Shaping a minibinder against an ArnR1-like winged helix domain

The target is an ArnR1-like winged helix-turn-helix domain-containing protein from a Candidatus Bathyarchaeota archaeon, and the sequence used may be just one domain of it. Its binding site is mostly helical, mixing nonpolar and aromatic side chains with charged ones. This text describes computed structures and binding effects, with nothing measured.

Target sequence: MVLSRRRSRLELVLGVLRAVRDGVDRPTRVMYAVNLSWRPTQGILGGLVERGLLERFMVEGGKRSRVKYGLTEKGLGVLRYFEGAEALLDTELPTQN

Starting 77-residue minibinder: MSEMARILVRGIRSGGEEDPDVDPEELFRRAEAGESRELFAAMAAFLAIVLEEEPDLSPSLRRFLREILRLARRRLQ

Folding the sequences together gives this model.
Amino acid sequence: MVLSRRRSRLELVLGVLRAVRDGVDRPTRVMYAVNLSWRPTQGILGGLVERGLLERFMVEGGKRSRVKYGLTEKGLGVLRYFEGAEALLDTELPTQN
Amino acid sequence: MSEMARILVRGIRSGGEEDPDVDPEELFRRAEAGESRELFAAMAAFLAIVLEEEPDLSPSLRRFLREILRLARRRLQ
């Protein structure tokens, strides 16, 4: 029995980038989208902003400010490259044999 | 997308268990012939993130990825 491979930190980071590309722009929603707890999610989001892959901004909505995240061009580039490479691997290797 | 993309992502997914057994300079040279400049720029951004976010890469894989990143950055200047 090969143990289920836990998600690497890279896979978690890419998962966050995917969620934000798909319109999941609030940190609590990102947390649920990538199935993480709050502190790891905040760490990933902050690190991605620091490295220029995400941008963080405030949007005044109703009674309270909200923090939201958007994908930068650099972040999109990272995601495009990874997904292109994944697609190549899927066509060349058996997926579940 | 090229043989380089497959090798890089496969190595990264394995955490270095299947280190590339190819000269990084030769692999990069072959990829240059088959990839657009835009894809190399995206690759460089991706590798920079991998090297920063994946502490568990084997030392040999990390060195290999650094070499590819250096070559890409030099070509993009």

The binder's first helix lies along target Tyr81, Phe82, Ala85, Leu88 and Leu89. Its third helix meets target Leu10, Val13, Val78 and Tyr81, and brings glutamates up to target Arg9 and Arg51. Each mutant is built on the current lead, the best design so far, and compared with it.

The first mutant combines p.Met1Asn and p.Ser2Asp at the binder's N-terminus. Met1 rests on target Tyr81, Gly84 and Leu88, while Ser2 only brushes Leu88. The mutant is predicted to bind less tightly than the starting design, which remains the lead. Asp2 settles against Leu88, but Asn1 makes no lasting contact. Losing methionine's nonpolar cover is a plausible cause, although the swaps are not tested separately.

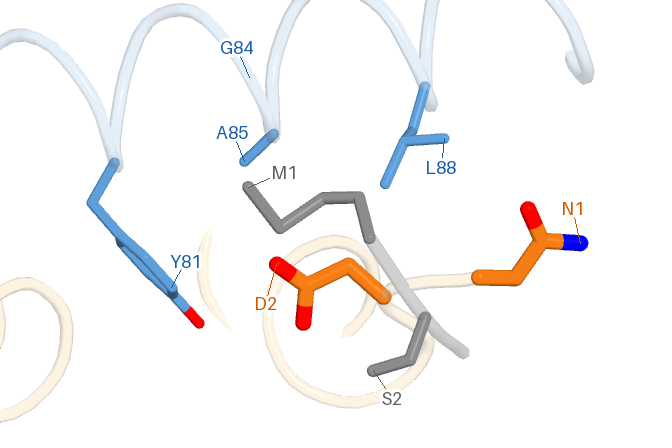
Swaps p.Met1Asn and p.Ser2Asp near target Tyr81, Gly84, Ala85 and Leu88, with old side chains gray, new ones orange and target residues blue. Only one of the repeated predictions is pictured each time, with dashes for its possible hydrogen bonds; the text counts only contacts that most of the models share.

In the third helix, p.Glu52Asn replaces a glutamate that forms a salt bridge with target Arg51. When it is introduced, the modelled complex is much weaker. The mutant cannot be placed reliably on the target, so its contacts are unknown. Asparagine is shorter and uncharged, which suggests that the charge pair matters.

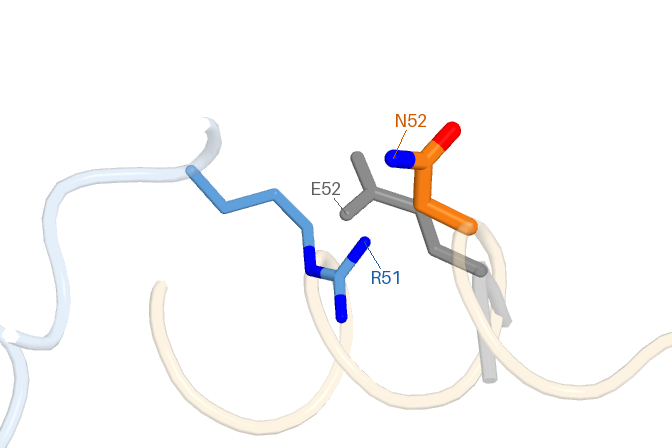
Swap p.Glu52Asn beside target Arg51, overlaid on the earlier design's pose.

The swap p.Arg6Glu reverses a charge in the first helix, where Arg6 lies against target Leu88 and Leu89 and pairs with Glu92. Predicted affinity is roughly maintained, and the lead is unchanged. Glu6 still touches the leucines, but the salt bridge is gone, as is a hydrogen bond from binder Glu54 to the backbone of target Leu10. This salt bridge seems to contribute little.

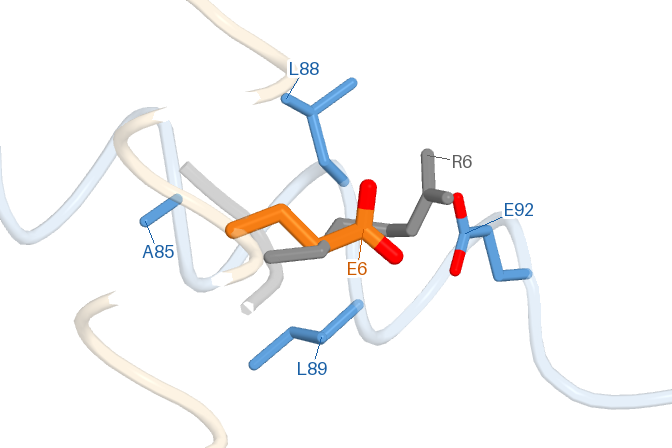
Swap p.Arg6Glu with target Ala85, Leu88, Leu89 and Glu92.

Next, the binder is altered by p.Ala5Glu, at a small residue that sits against target Tyr81 and Ala85. Its computed grip is loosened, and the swap is dropped. No dependable pose emerges, but a long, charged side chain probably fits poorly where a methyl group meets a nonpolar surface.

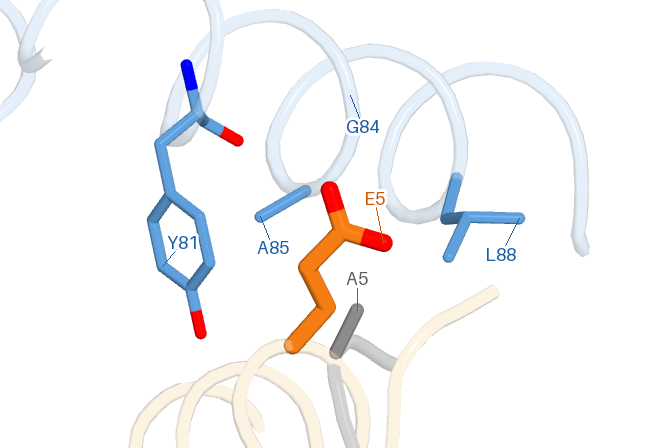
Swap p.Ala5Glu among target Tyr81, Gly84, Ala85 and Leu88.

Another mutant pairs p.Gly15Ile with p.Phe46Tyr. Gly15 lies in a binder loop without regular target contact, whereas Phe46 nestles among target Leu14, Val78, Tyr81 and Phe82. Predicted binding deteriorates sharply, and the mutant's placement is uncertain. Tyrosine may force a hydroxyl into a greasy pocket, or isoleucine may strain a loop that needs glycine's flexibility. Either could be responsible.

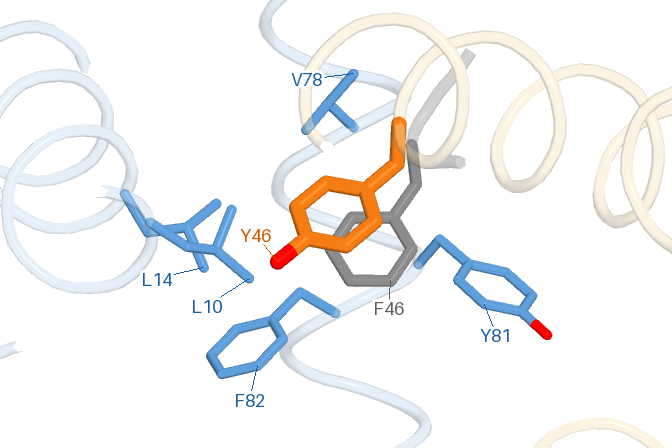
Swap p.Phe46Tyr, overlaid on the earlier design's pose, with target Leu10, Leu14, Val78, Tyr81 and Phe82.

The swap p.Leu39Glu changes a third-helix residue that only grazes target Tyr81. Once it is made, the binder is expected to grip more tightly, and this mutant becomes the current lead. Glu39 also just grazes Tyr81, and binder Glu54 loses its hydrogen bond to the target backbone, so the contacts do not explain the gain. A charged residue may simply suit this peripheral position better.

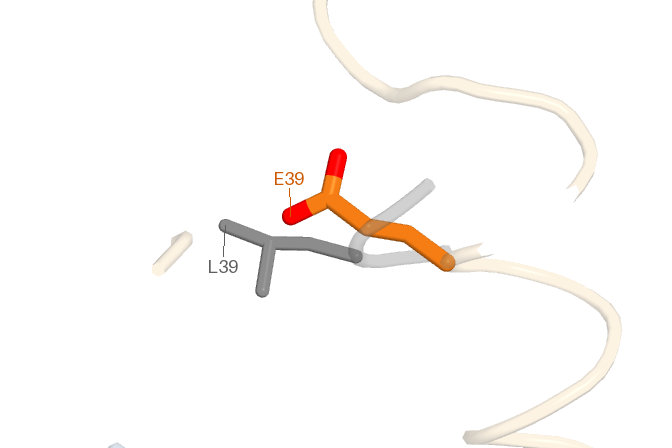
Swap p.Leu39Glu, with no target residue near enough to be drawn.

The following mutant carries p.Glu39Leu, restoring leucine at that marginal contact with target Tyr81, and p.Glu52Arg, at the partner of target Arg51. It is predicted to bind far less tightly than the current lead and has no trustworthy pose. Arginine facing arginine should repel, consistent with the earlier asparagine result, but undoing the gain at position 39 presumably costs something too.

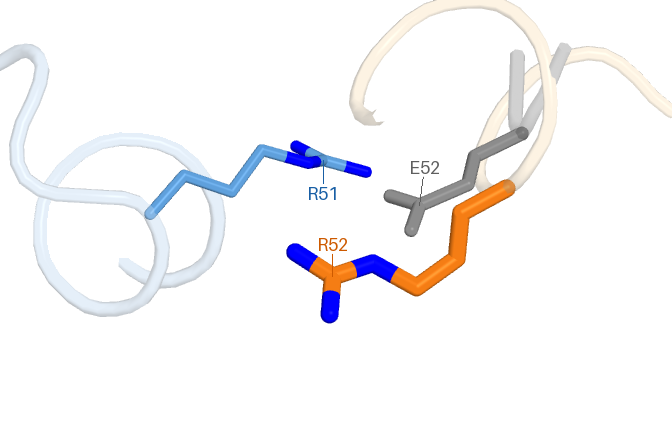
Swap p.Glu52Arg beside target Arg51, overlaid on the earlier design's pose.

With p.Arg6Val, the arginine touching target Leu88, Leu89 and Glu92 gives way to a small nonpolar residue. The modelled complex is tighter, and the current lead now carries Val6 and Glu39. Val6 keeps the leucine contacts and gives up the salt bridge. Together with the neutral glutamate result, this suggests that nonpolar packing matters more here than charge.

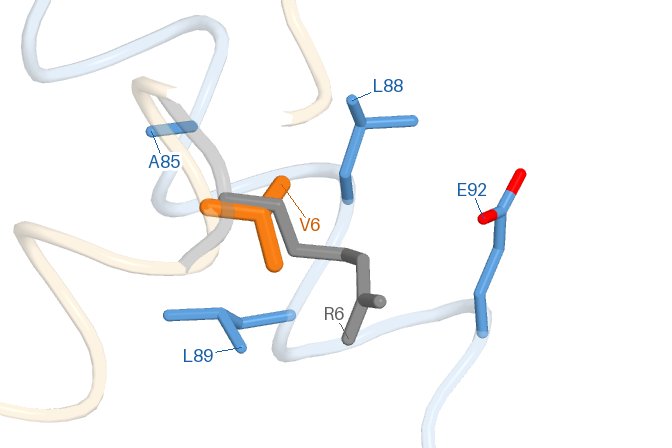
Swap p.Arg6Val with target Ala85, Leu88, Leu89 and Glu92.

Also in the first helix, p.Leu8Ala trims a side chain that hardly reaches target Tyr81. Predicted affinity decreases steeply. Ala8 has no stable target contact, and binder Phe46 loses Tyr81, though binder Val6 gains target Ala85 and binder Ile12 gains target Leu10. Leu8 may be supporting the binder's own helices, holding other residues in position.

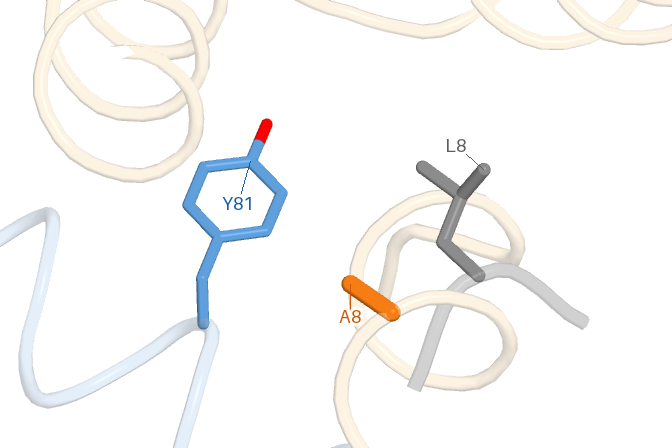
Swap p.Leu8Ala near target Tyr81.

The same lightly touching leucine is then altered by p.Leu8Val. The computed grip is greatly loosened, so Leu8 stays. Val8 makes no persistent target contact. Binder Val6 gains target Ala85, binder Val9 gains Leu10, and binder Glu35 hydrogen-bonds to Tyr81, but the third helix loses its hold on target Lys74 and Gly77, and its Phe46 leaves Tyr81. Both smaller residues disturb contacts elsewhere, which supports a structural role for leucine.

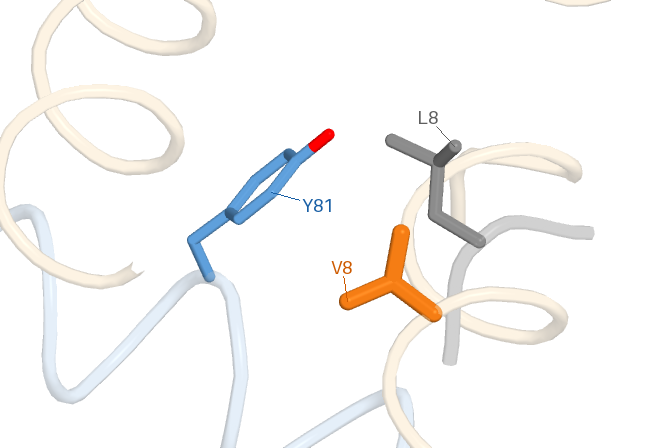
Swap p.Leu8Val near target Tyr81.

The swaps p.Met4Leu and p.Met43Gly come together. Met4, in the first helix, skims target Tyr81, while Met43, in the third, presses against it. Predicted binding deteriorates greatly. Leu4 still skims the ring, and Gly43 now scarcely meets it. Glycine removes a packing side chain and tends to destabilize helices, making it the likelier cause, though it is not isolated.

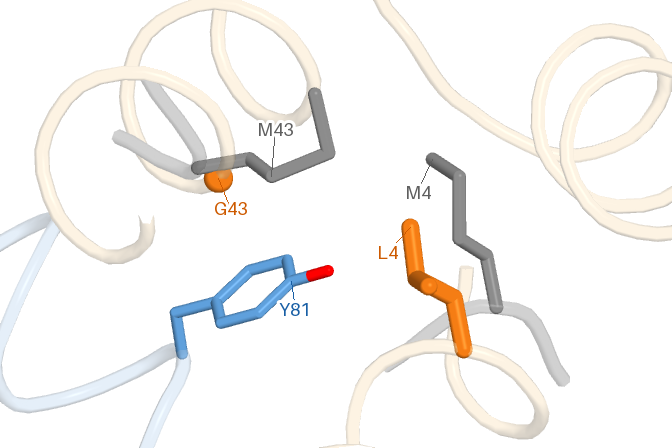
Swaps p.Met43Gly and p.Met4Leu around target Tyr81.

A third-helix mutant joins p.Phe40Leu and p.Ile49Leu. Phe40 has no consistent target contact, and Ile49 in the current lead touches target Val13, Arg51 and Leu53. Once these swaps are made, the binder is expected to grip more tightly, and both are carried forward. Leu40 stays off the target, while Leu49 keeps isoleucine's partners and adds target Leu10. Leucine's shape may fill this nonpolar patch better, but an indirect benefit from position 40 is also possible.

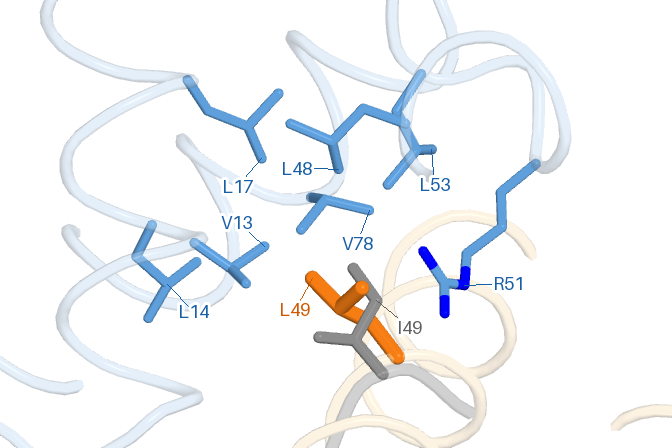
Swap p.Ile49Leu among target Val13, Leu14, Leu17, Leu48, Arg51, Leu53 and Val78.

Back at the N-terminus, p.Met1Pro is combined with p.Met4Leu. In the current lead, Met1 leans on target Tyr81 and Met4 just brushes it. This mutant is predicted to bind less tightly and is set aside. Pro1 meets target Gly84 and Leu88 instead, while Leu4 remains a marginal contact. As with asparagine, position 1 leaves Tyr81, which may account for the loss, although Leu4 could share in it.

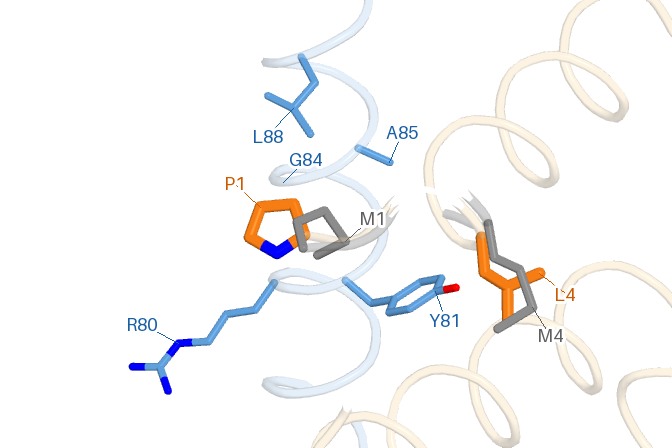
Swaps p.Met1Pro and p.Met4Leu with target Arg80, Tyr81, Gly84, Ala85 and Leu88.

The single swap p.Met4Phe puts an aromatic ring where methionine glances off target Tyr81. When it is introduced, the modelled complex is much weaker. Phe4 touches Tyr81 just as faintly, so the contacts offer no explanation. A rigid ring might be harder to accommodate than flexible methionine.

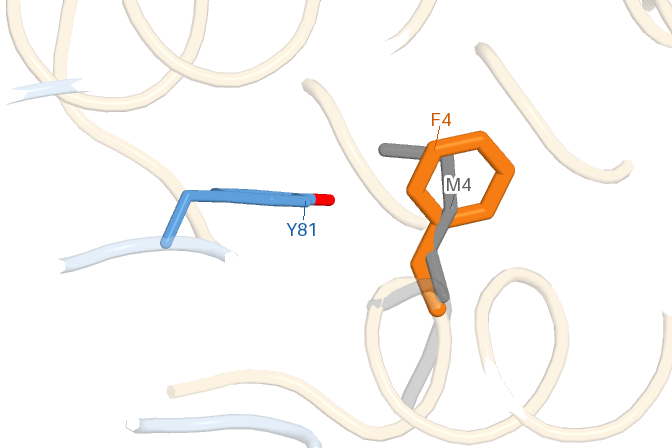
Swap p.Met4Phe near target Tyr81.

In the third helix, p.Ala48Glu adds a charge at a position with no sustained target contact. Predicted affinity is about maintained, and Ala48 is kept. Glu48 does form a salt bridge with target Lys74. Exposed charge pairs often gain little, because both partners are already well served by water, and that may apply here.

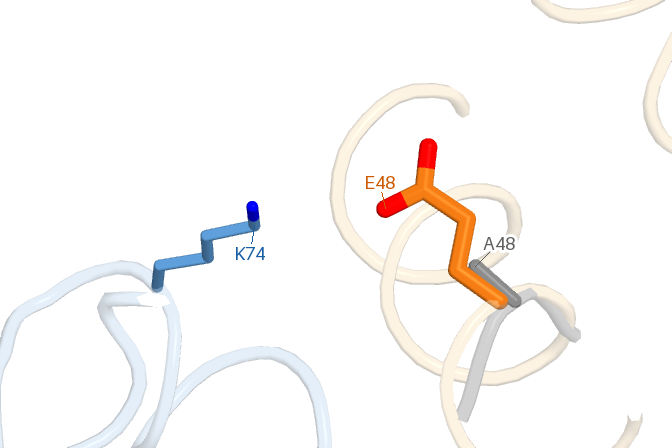
Swap p.Ala48Glu beside target Lys74.

The current lead, now bearing Leu40 and Leu49, is altered by p.Met4Leu and p.Met43Gly. As before, Met4 skims target Tyr81 and Met43 sits firmly against it. The computed grip is greatly loosened. Leu4 and Gly43 hardly touch the ring, while binder Ile12 gains target Leu10 and binder Arg13 pairs with target Glu86. These additions apparently cannot offset the cost of the swaps.

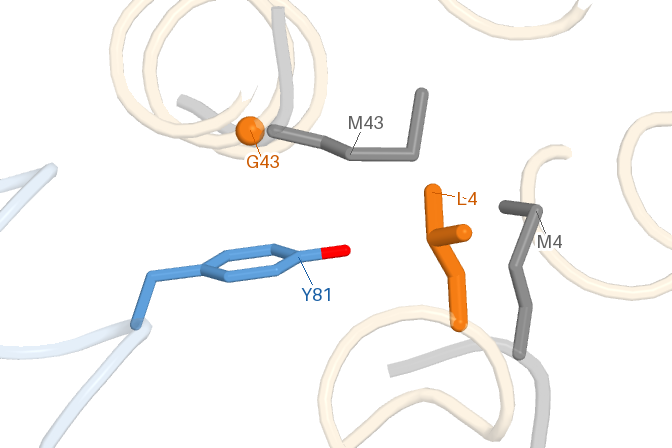
Swaps p.Met43Gly and p.Met4Leu with target Tyr81.

Another mutant combines p.Val6Arg and p.Leu49Tyr. Val6 rests on target Leu88 and Leu89, and Leu49 on target Leu10, Val13, Arg51 and Leu53. Predicted binding deteriorates sharply, and the binder shifts on the target. Arg6 now meets Ala85, while Tyr49 keeps Val13 and Arg51 but trades Leu10 and Leu53 for Arg9, Gly47 and Leu48. Among other rearrangements, binder Phe46 leaves target Tyr81 and binder Val50 leaves target Leu10. Tyrosine may be too bulky here, though restoring Arg6 also undoes an earlier gain.

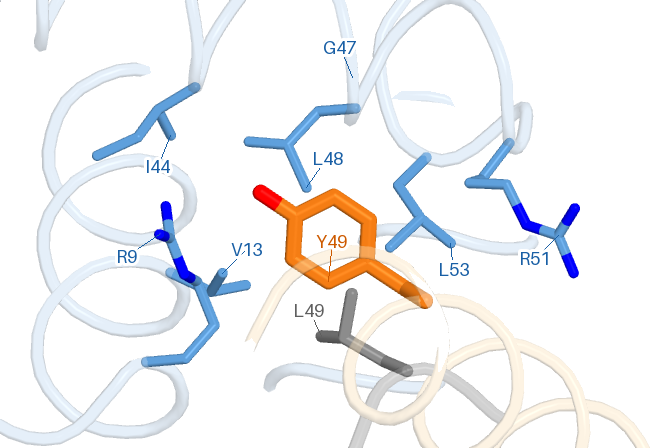
Swap p.Leu49Tyr among target Arg9, Val13, Ile44, Gly47, Leu48, Arg51 and Leu53.

The swap p.Ala41Glu changes a third-helix residue that does not regularly meet the target. Once it is made, the binder is expected to grip about as tightly as the current lead, which is retained. Glu41 finds no target partner either, so the position probably has little bearing on the interface.

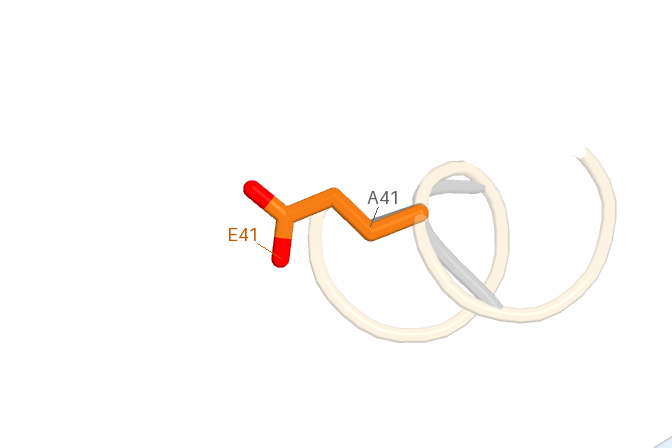
Swap p.Ala41Glu, with no target residue close enough to appear.

The best design overall carries p.Arg6Val, p.Leu39Glu, p.Phe40Leu and p.Ile49Leu. It is predicted to bind far more tightly than the starting design, and its interface is modelled with confidence.

Final sequence: MSEMAVILVRGIRSGGEEDPDVDPEELFRRAEAGESREELAAMAAFLALVLEEEPDLSPSLRRFLREILRLARRRLQ

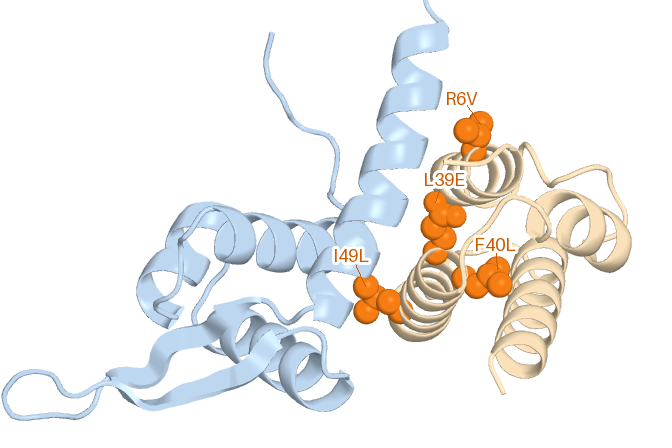
The whole final complex, with the target pale blue, the binder pale orange and side chains that differ from the start as orange spheres.

For this target, the predictions favor a nonpolar center with selected charges around it. Binder Met1, Ala5, Met43 and Phe46 gather around target Tyr81, with Phe46 also reaching Val78 and Phe82. Binder Val6 and Val9 cover the patch containing target Ala85, Leu88 and Leu89, while binder Leu49 and Val50 meet target Leu10. The preferred side chains are small at position 5, compact and nonpolar at 6, methionine at 1 and 43, phenylalanine at 46 and leucine at 49, although the evidence at 1, 43, 46 and 49 comes from paired swaps.

Among the charges, the predictions favor keeping binder Glu52 opposite target Arg51. Binder Glu53 also pairs with target Arg9 and Arg51, and binder Arg10 and Arg13 with target Glu92 and Asp90, but these positions are untested. Salt bridges from binder positions 6 and 48 appear dispensable. Residues that scarcely touch the target matter too, with Met4, Leu8 and Glu39 favored. The changes to avoid are removing the charge at 52, shrinking 8, and placing glutamate at 5 or phenylalanine at 4. Glycine at 43 and tyrosine at 46 or 49 are also suspect, though none is tested alone.